The target is a RelE-family toxin from a Clostridium toxin-antitoxin system: MDIGYSDKKVQKICENKKEAIKKLGQDVALKMFQRLQWIAKAPNLDFFNTSYKFLRLHKLSGNYDGMYALDINKQYRLIFYPCNEEGEPDTESDFKSISIVTIQEVSKHYE

The starting binder is a 125-residue nanobody: DVQLVESGGGSVQAGGSLRLSCAASGKTDSISQMGWFRQAPGKEREGVAAGHRLLDVTYYADSVKGRFTVSLDNAENTVYLQMNSLKPEDTALYYCAASFMLLTLSRMGRAADYWGQGTQVTVSS

Predicted structure:
């Protein structure tokens, strides 16, 4: 799948090892890169409802309405929105037709 | 500002091998992906191979799978293309490209941030 970024700060965290380790720590950074690698290799978003169910792909609400999360660990998640072939947000199509995602945020959440 | 300089092109008989190199210089810290494209006379430019500097992700055109290998040397900011079992249809001008993010070959062909000047590869029968 293609991976876009909502802004340059998010892009730098996701695409630069030193910046990722600085912002997230080594353990979270390496797990984040593994998720990005799995996204890159996956043919479409439905792959995460079938082969990678343990990452708990789920829809978000509120300030993140229209976005989805994948687990990095119990503290961190990867937040993104699915995109159509033009790279625009697409919350209506079947995940089998989604081959582009835009990373919005790598965020810590509290349990 | 990034400059890309290709080398290693030349003429070779069918079945032969060549190794292309592309060195990046300037502000290279933002480069995440480097790759190779080619254009034969009268044809559209096509993606050949690309690799990501950080992730274990590589892309290959179907026409080169099993014959070509892309690899990166992050310390030297260099991408390589090992071309084996060359065919006359591999004759083209080969371009290095660099991107700030992970892209498929098709999308990289439209959205790469930097391009080299190209190096000629000629395969004779």

Numbering runs sequentially along each chain, with no antibody scheme. The site has a helical part, including target Q11, E15, F33, Q37 and A40, which the binder's CDR1 and CDR2 loops meet. Beside it lies a strand beginning at target D2, which CDR3 meets. Every structure here is computed, so take each effect on binding as a prediction rather than a measurement.

## Mutant 1

Q: Would D29G+L54Y be worth keeping in the starting binder?

A: No, predicted binding declines. Binder L54 rests against target N16, K17 and F33, while binder D29 only grazes N16. The mutant cannot be placed with confidence, so its contacts are unknown. Tyrosine may be too bulky here, though the glycine could also matter.

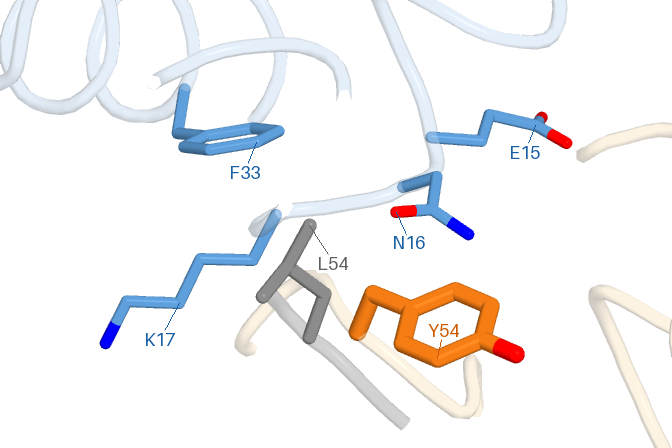
L54Y near target E15, N16, K17 and F33, with the old side chain gray, the new one orange and target residues blue. Dashes in these pictures mark polar contacts in a single prediction; the text goes by what most predictions agree on, which may be fewer bonds.

## Mutant 2

Q: Is L54E+T104P an improvement or a regression?

A: A predicted regression, again without a reliable pose. Glutamate brings negative charge near target E15 and the nonpolar F33. Binder T104 hydrogen-bonds to target D2 through both side chain and backbone, and proline has neither a hydroxyl nor a backbone NH. Either substitution could be responsible.

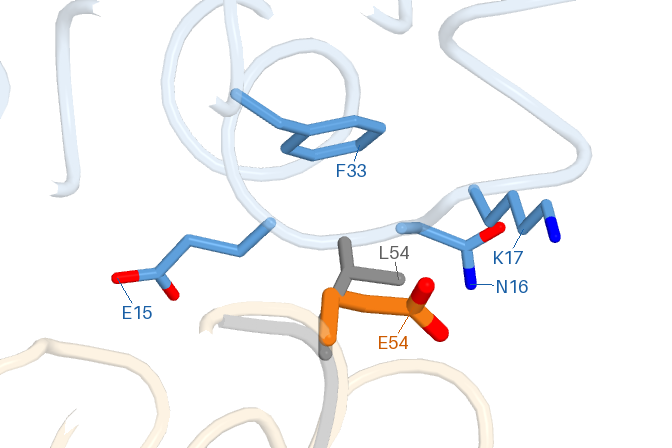
L54E beside target E15, N16, K17 and F33.

## Mutant 3

Q: In which direction does S32G+L54M+F100V change binding?

A: Downward, in the prediction, and the pose is uncertain. Glycine removes the hydroxyl with which binder S32 bonds to target E15, a plausible cost. The substitutions also alter the binder side chain against target F33 and the residue whose backbone holds target Q11.

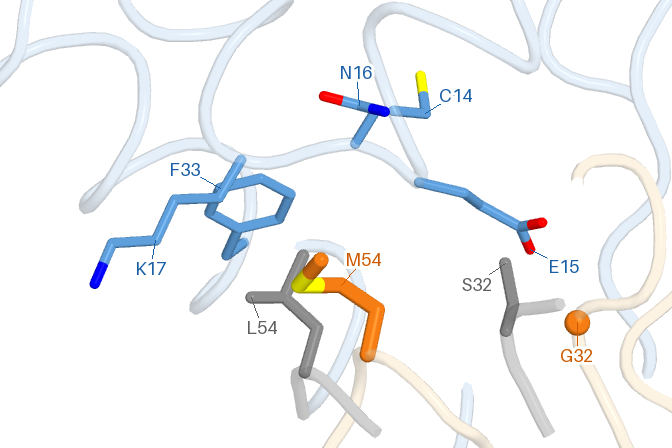
L54M and S32G with target C14, E15, N16, K17 and F33.

## Mutant 4

Q: Suppose the binder acquires D29W+Y59F: which way would binding move?

A: Downward, most likely. Binder D29 and Y59 only brush target N16 and A40, yet no dependable pose emerges. Those faint contacts do not explain the result.

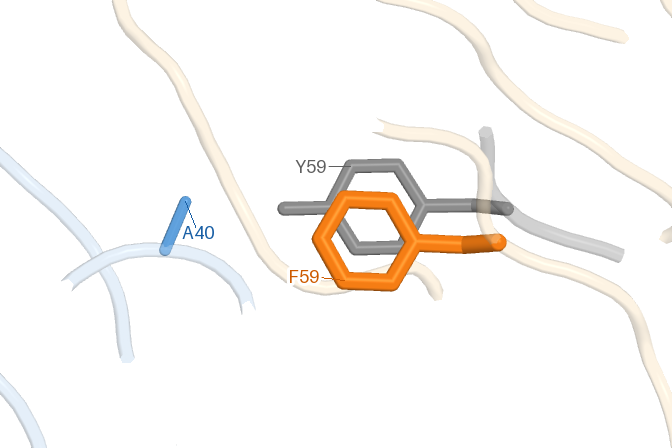
Y59F next to target A40.

## Mutant 5

Q: Would L54V+A111R be worth adopting?

A: Yes, predicted binding improves greatly, and this becomes the best design so far. Binder V54 keeps target F33 and trades N16 and K17 for E15. Binder R111 just reaches the acidic target E85 and E86, where alanine had no steady contact.

Binder S30 and S32 gain hydrogen bonds to target Q11, and binder H52 settles against target E15. Some packing by binder S32, L55 and V57 is lost. The shorter valine may let the loops reseat, but the two substitutions share the credit.

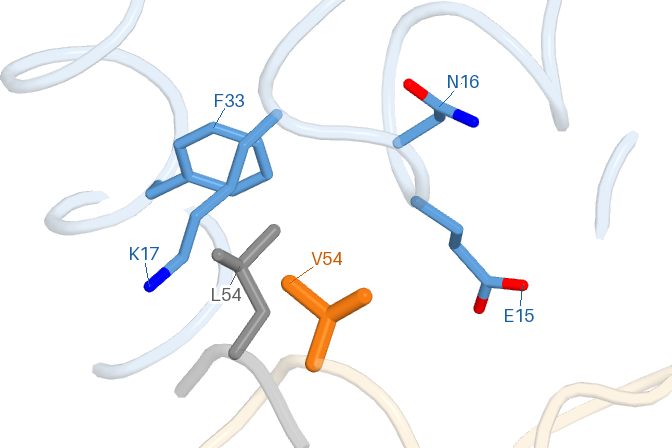
L54V among target E15, N16, K17 and F33.

## Mutant 6

Q: Does S32R+L102V improve on the best design so far, or regress?

A: It is predicted to regress. Binder R32 forms a salt bridge with target E15 but gives up serine's hydrogen bonds to Q11 and E15. Binder V102 keeps leucine's contacts with target I3 and A40. Binder L55 and V57 gain contacts, while S30, H52 and V54 lose some. Perhaps the long arginine unsettles its neighbours.

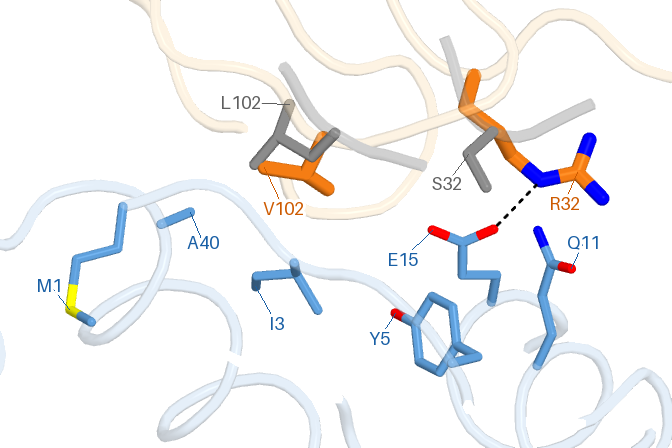
L102V and S32R with target I3, Q11, E15 and A40.

## Mutant 7

Q: What direction does binding take with F100N+M101R?

A: Upward, according to the model, and both substitutions carry forward. Yet binder N100 only skims target Q11, where phenylalanine made a backbone hydrogen bond, and binder R101 touches target G4, where methionine touched I3 too. The contacts do not account for the gain. Polar side chains may simply suit these positions.

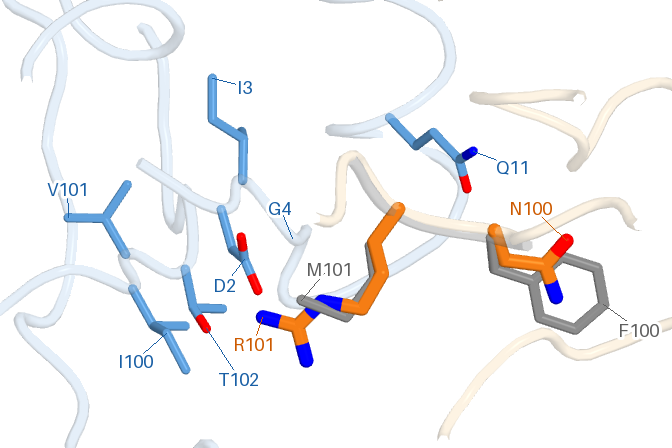
M101R and F100N near target I3, G4, Q11 and I100.

## Mutant 8

Q: If the best design so far took on L103I+R107Q, where would binding go?

A: Sharply downward, most likely, with no trustworthy pose. Binder R107 makes salt bridges with target D2 and E85, hydrogen-bonds to S99 and lies against I100. Neutral glutamine cannot make salt bridges, which is the likelier cause, though binder L103 also leans on target D2.

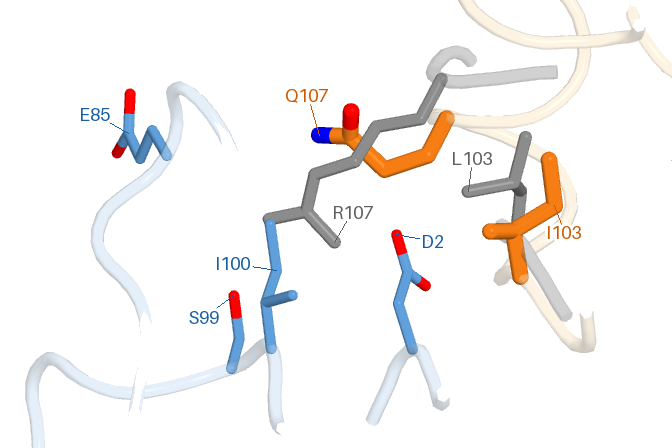
R107Q and L103I with target D2, E85, S99 and I100.

## Mutant 9

Q: Is S30D+R107M a pair worth keeping?

A: No, predicted binding declines steeply, and the binder cannot be positioned reliably. Methionine is long like arginine but offers no charge to target D2 and E85. Binder S30, whose backbone bonds to target Q11, changes too. Still, two different neutral replacements suggest that binder position 107 needs its charge.

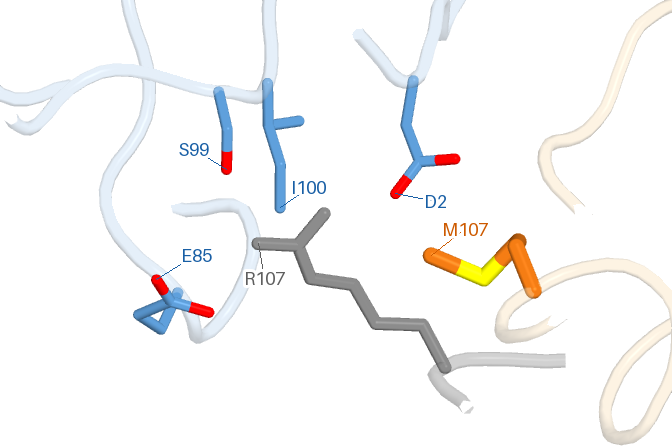
R107M facing target D2, E85, S99 and I100.

## Mutant 10

Q: Is V57L+R101F+R111K a step forward or back?

A: A large step back, as modelled. Binder L57 packs on target Q37, A40 and K41 more fully than valine did. Binder F101 still touches target G4, and binder K111 keeps the bond to target E85's backbone. Binder L55 and N100 even gain contacts. None of this explains the drop: a fuller interface need not be a better one.

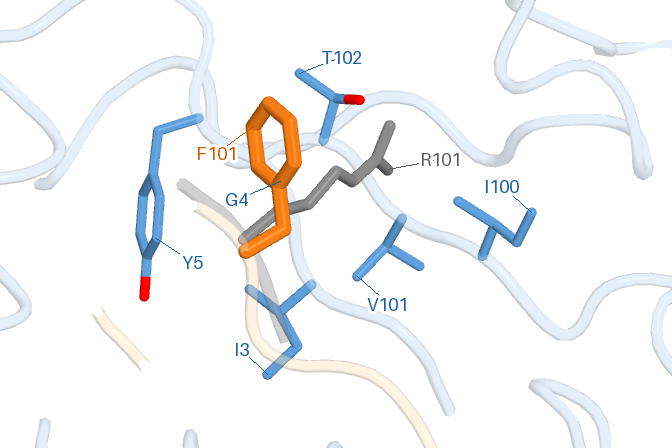
R101F beside target I3, G4, Y5 and I100.

## Mutant 11

Q: Which way does D56G+L103Y+T104I shift binding?

A: Upward, in the prediction, making this the best design so far. Binder I104 keeps the backbone bond to target D2 and adds nonpolar packing on M1. Binder Y103 rests on target D2 as leucine did.

Binder G56 drops the backbone bond to target Q37, but binder L55 picks one up and packs on F33. Binder V57 gains target K41, while binder S30 lets go of target Q11. Glycine's flexibility and isoleucine's packing may both help, though neither is isolated.

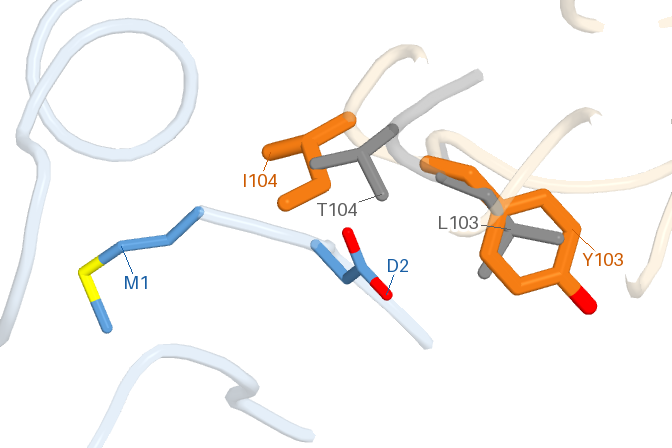
T104I and L103Y against target M1 and D2.

## Mutant 12

Q: Imagine adding N100L+I104W: how would binding respond?

A: It would probably fall a long way, and no convincing pose is found. Binder N100 and I104 make backbone bonds to target Q11 and D2. Tryptophan may be too large beside target M1, or leucine may shift the loop away from target Q11.

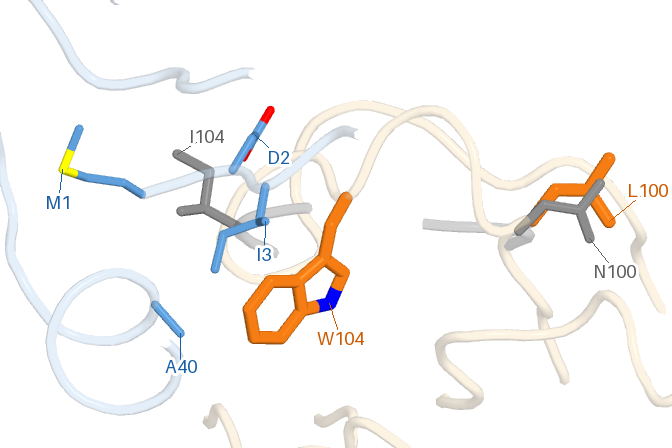
I104W and N100L laid onto the earlier design's pose, with target M1, D2, I3 and A40.

## Mutant 13

Q: Would L102W+Y103F be worth carrying forward?

A: No, computed binding declines. Binder W102 keeps leucine's backbone pairing with target I3 and its packing on I3 and A40, adding a bond to M1's backbone. Binder F103 still meets target D2. However, binder Y59 loses its hydrogen bond to target A40's backbone, perhaps displaced by the larger ring at 102.

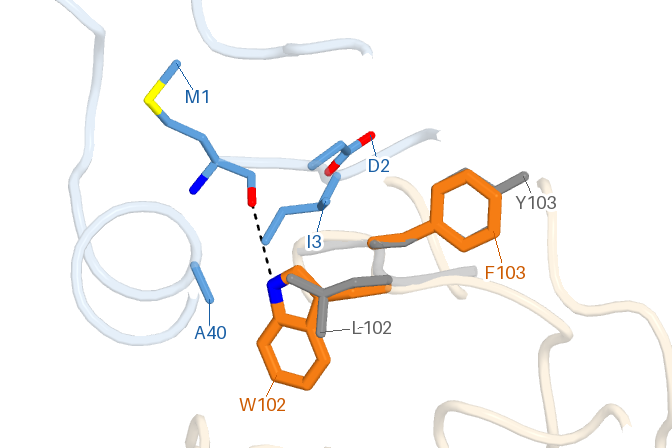
L102W and Y103F with target M1, D2, I3 and A40.

## Mutant 14

Q: Does Y59L+R101K count as an improvement or a regression?

A: A large predicted regression. Leucine lacks the hydroxyl that links binder Y59 to target A40, and makes no steady contact. Binder position 101 stays marginal with either side chain. Binder S32, T58 and L102 also lose contacts with target Q11, K41 and I3, respectively, so Y59 may steady the wider interface.

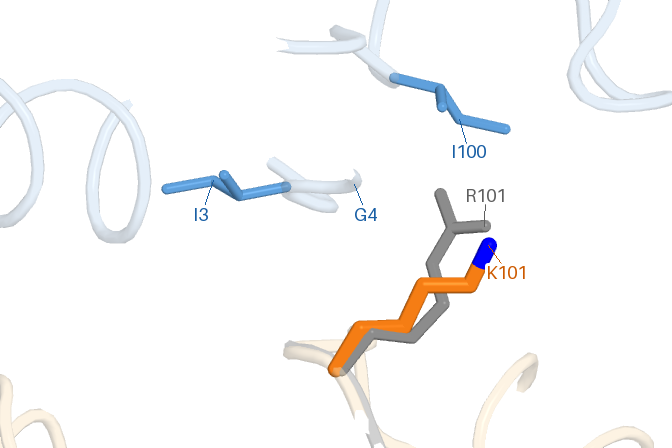
R101K near target I3, G4 and I100.

## Mutant 15

Q: Does L55N+Y59L+N100F send binding up or down?

A: Far down, by prediction, leaving the pose unresolved. Binder L55 nestles against target F33, L36 and Q37, a largely nonpolar surface that should suit asparagine poorly. Binder Y59's hydroxyl goes again and position 100 reverts to phenylalanine, so the causes cannot be separated.

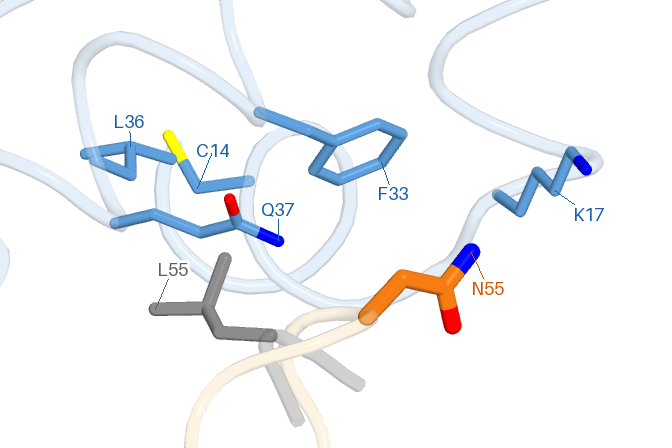
L55N among target K17, F33, L36 and Q37.

## Mutant 16

Q: Were the binder to acquire V54I+L102I, which way would binding move?

A: Steeply downward, most likely. Binder I54 keeps target E15 but loses valine's contacts with K17 and F33. Binder I102 keeps target I3 but loses A40. Both substitutions look conservative, so exact shape appears to matter at one or both positions.

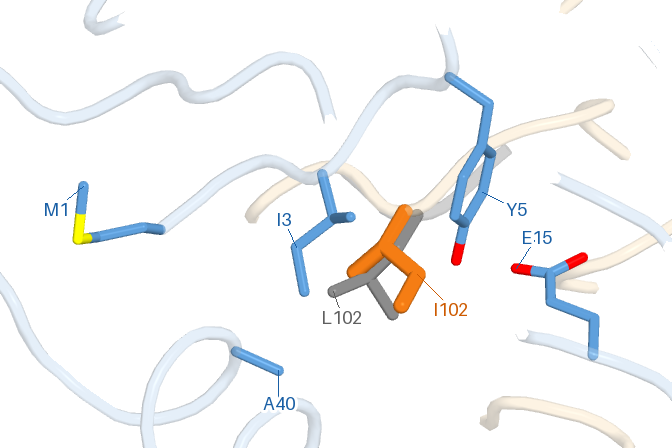
L102I with target M1, I3, Y5 and A40.

## Mutant 17

Q: Should we keep L55I+R101K+L102F?

A: No, predicted binding declines sharply. Binder I55 holds target L36 and Q37 but no longer reaches F33. Binder K101 packs on target G4, which arginine only grazed, and binder F102 preserves leucine's contacts. Losing F33 may contribute, but hardly explains so large a fall.

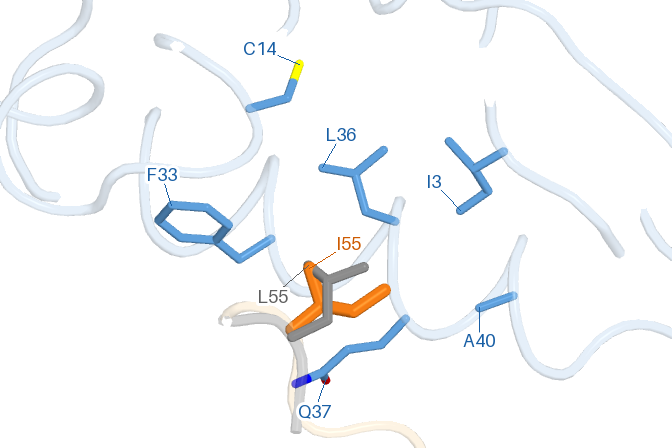
L55I beside target F33, L36, Q37 and A40.

## Mutant 18

Q: Is S32R+R101Y+R111W an advance or a setback?

A: A large predicted setback, with no credible pose. Arginine again replaces the binder serine that bonds to target Q11 and E15. Aromatic rings also replace two lightly touching binder arginines, one near the acidic target E85. Any of these could contribute.

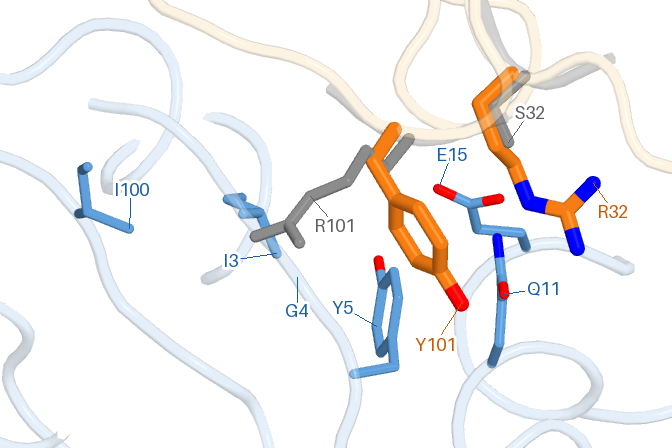
R101Y and S32R laid onto the earlier design's pose, with target I3, G4, Q11 and E15.

## What the target wants

The overall best design is mutant 11: DVQLVESGGGSVQAGGSLRLSCAASGKTDSISQMGWFRQAPGKEREGVAAGHRVLGVTYYADSVKGRFTVSLDNAENTVYLQMNSLKPEDTALYYCAASNRLYILSRMGRRADYWGQGTQVTVSS

It carries L54V+D56G+F100N+M101R+L103Y+T104I+A111R. Its modelled interface is confident, and it is predicted to bind far better than the start.

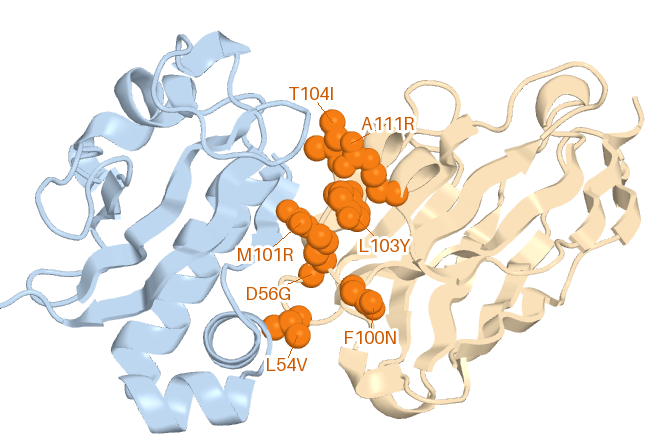
The whole final complex, target pale blue and binder pale orange, with side chains that differ from the start as orange spheres.

Because substitutions always came in groups, preferences at single positions are inferences. Along the target's strand, the predictions favor a binder arginine at 107 to bridge target D2 and E85. They favor leucine at binder 102, pairing backbones with target I3 and reaching A40, followed by tyrosine at 103 against target D2 and isoleucine at 104 against target M1. Binder N100 and R101 are preferred for reasons the contacts leave unclear.

On the helices, the predictions favor a small hydrogen-bonding serine at binder 32 for target Q11 and E15, supported by binder H52. They favor compact nonpolar side chains in binder V54, L55 and V57, covering target F33 through K41, and a tyrosine at binder 59 whose hydroxyl reaches target A40's backbone.

The predictions argue against neutralizing binder 107, removing the hydroxyl at 59 or placing arginine at 32. They also disfavor anything larger than valine at 54 and any of the tested replacements for leucine at 55 or 102, even isoleucine.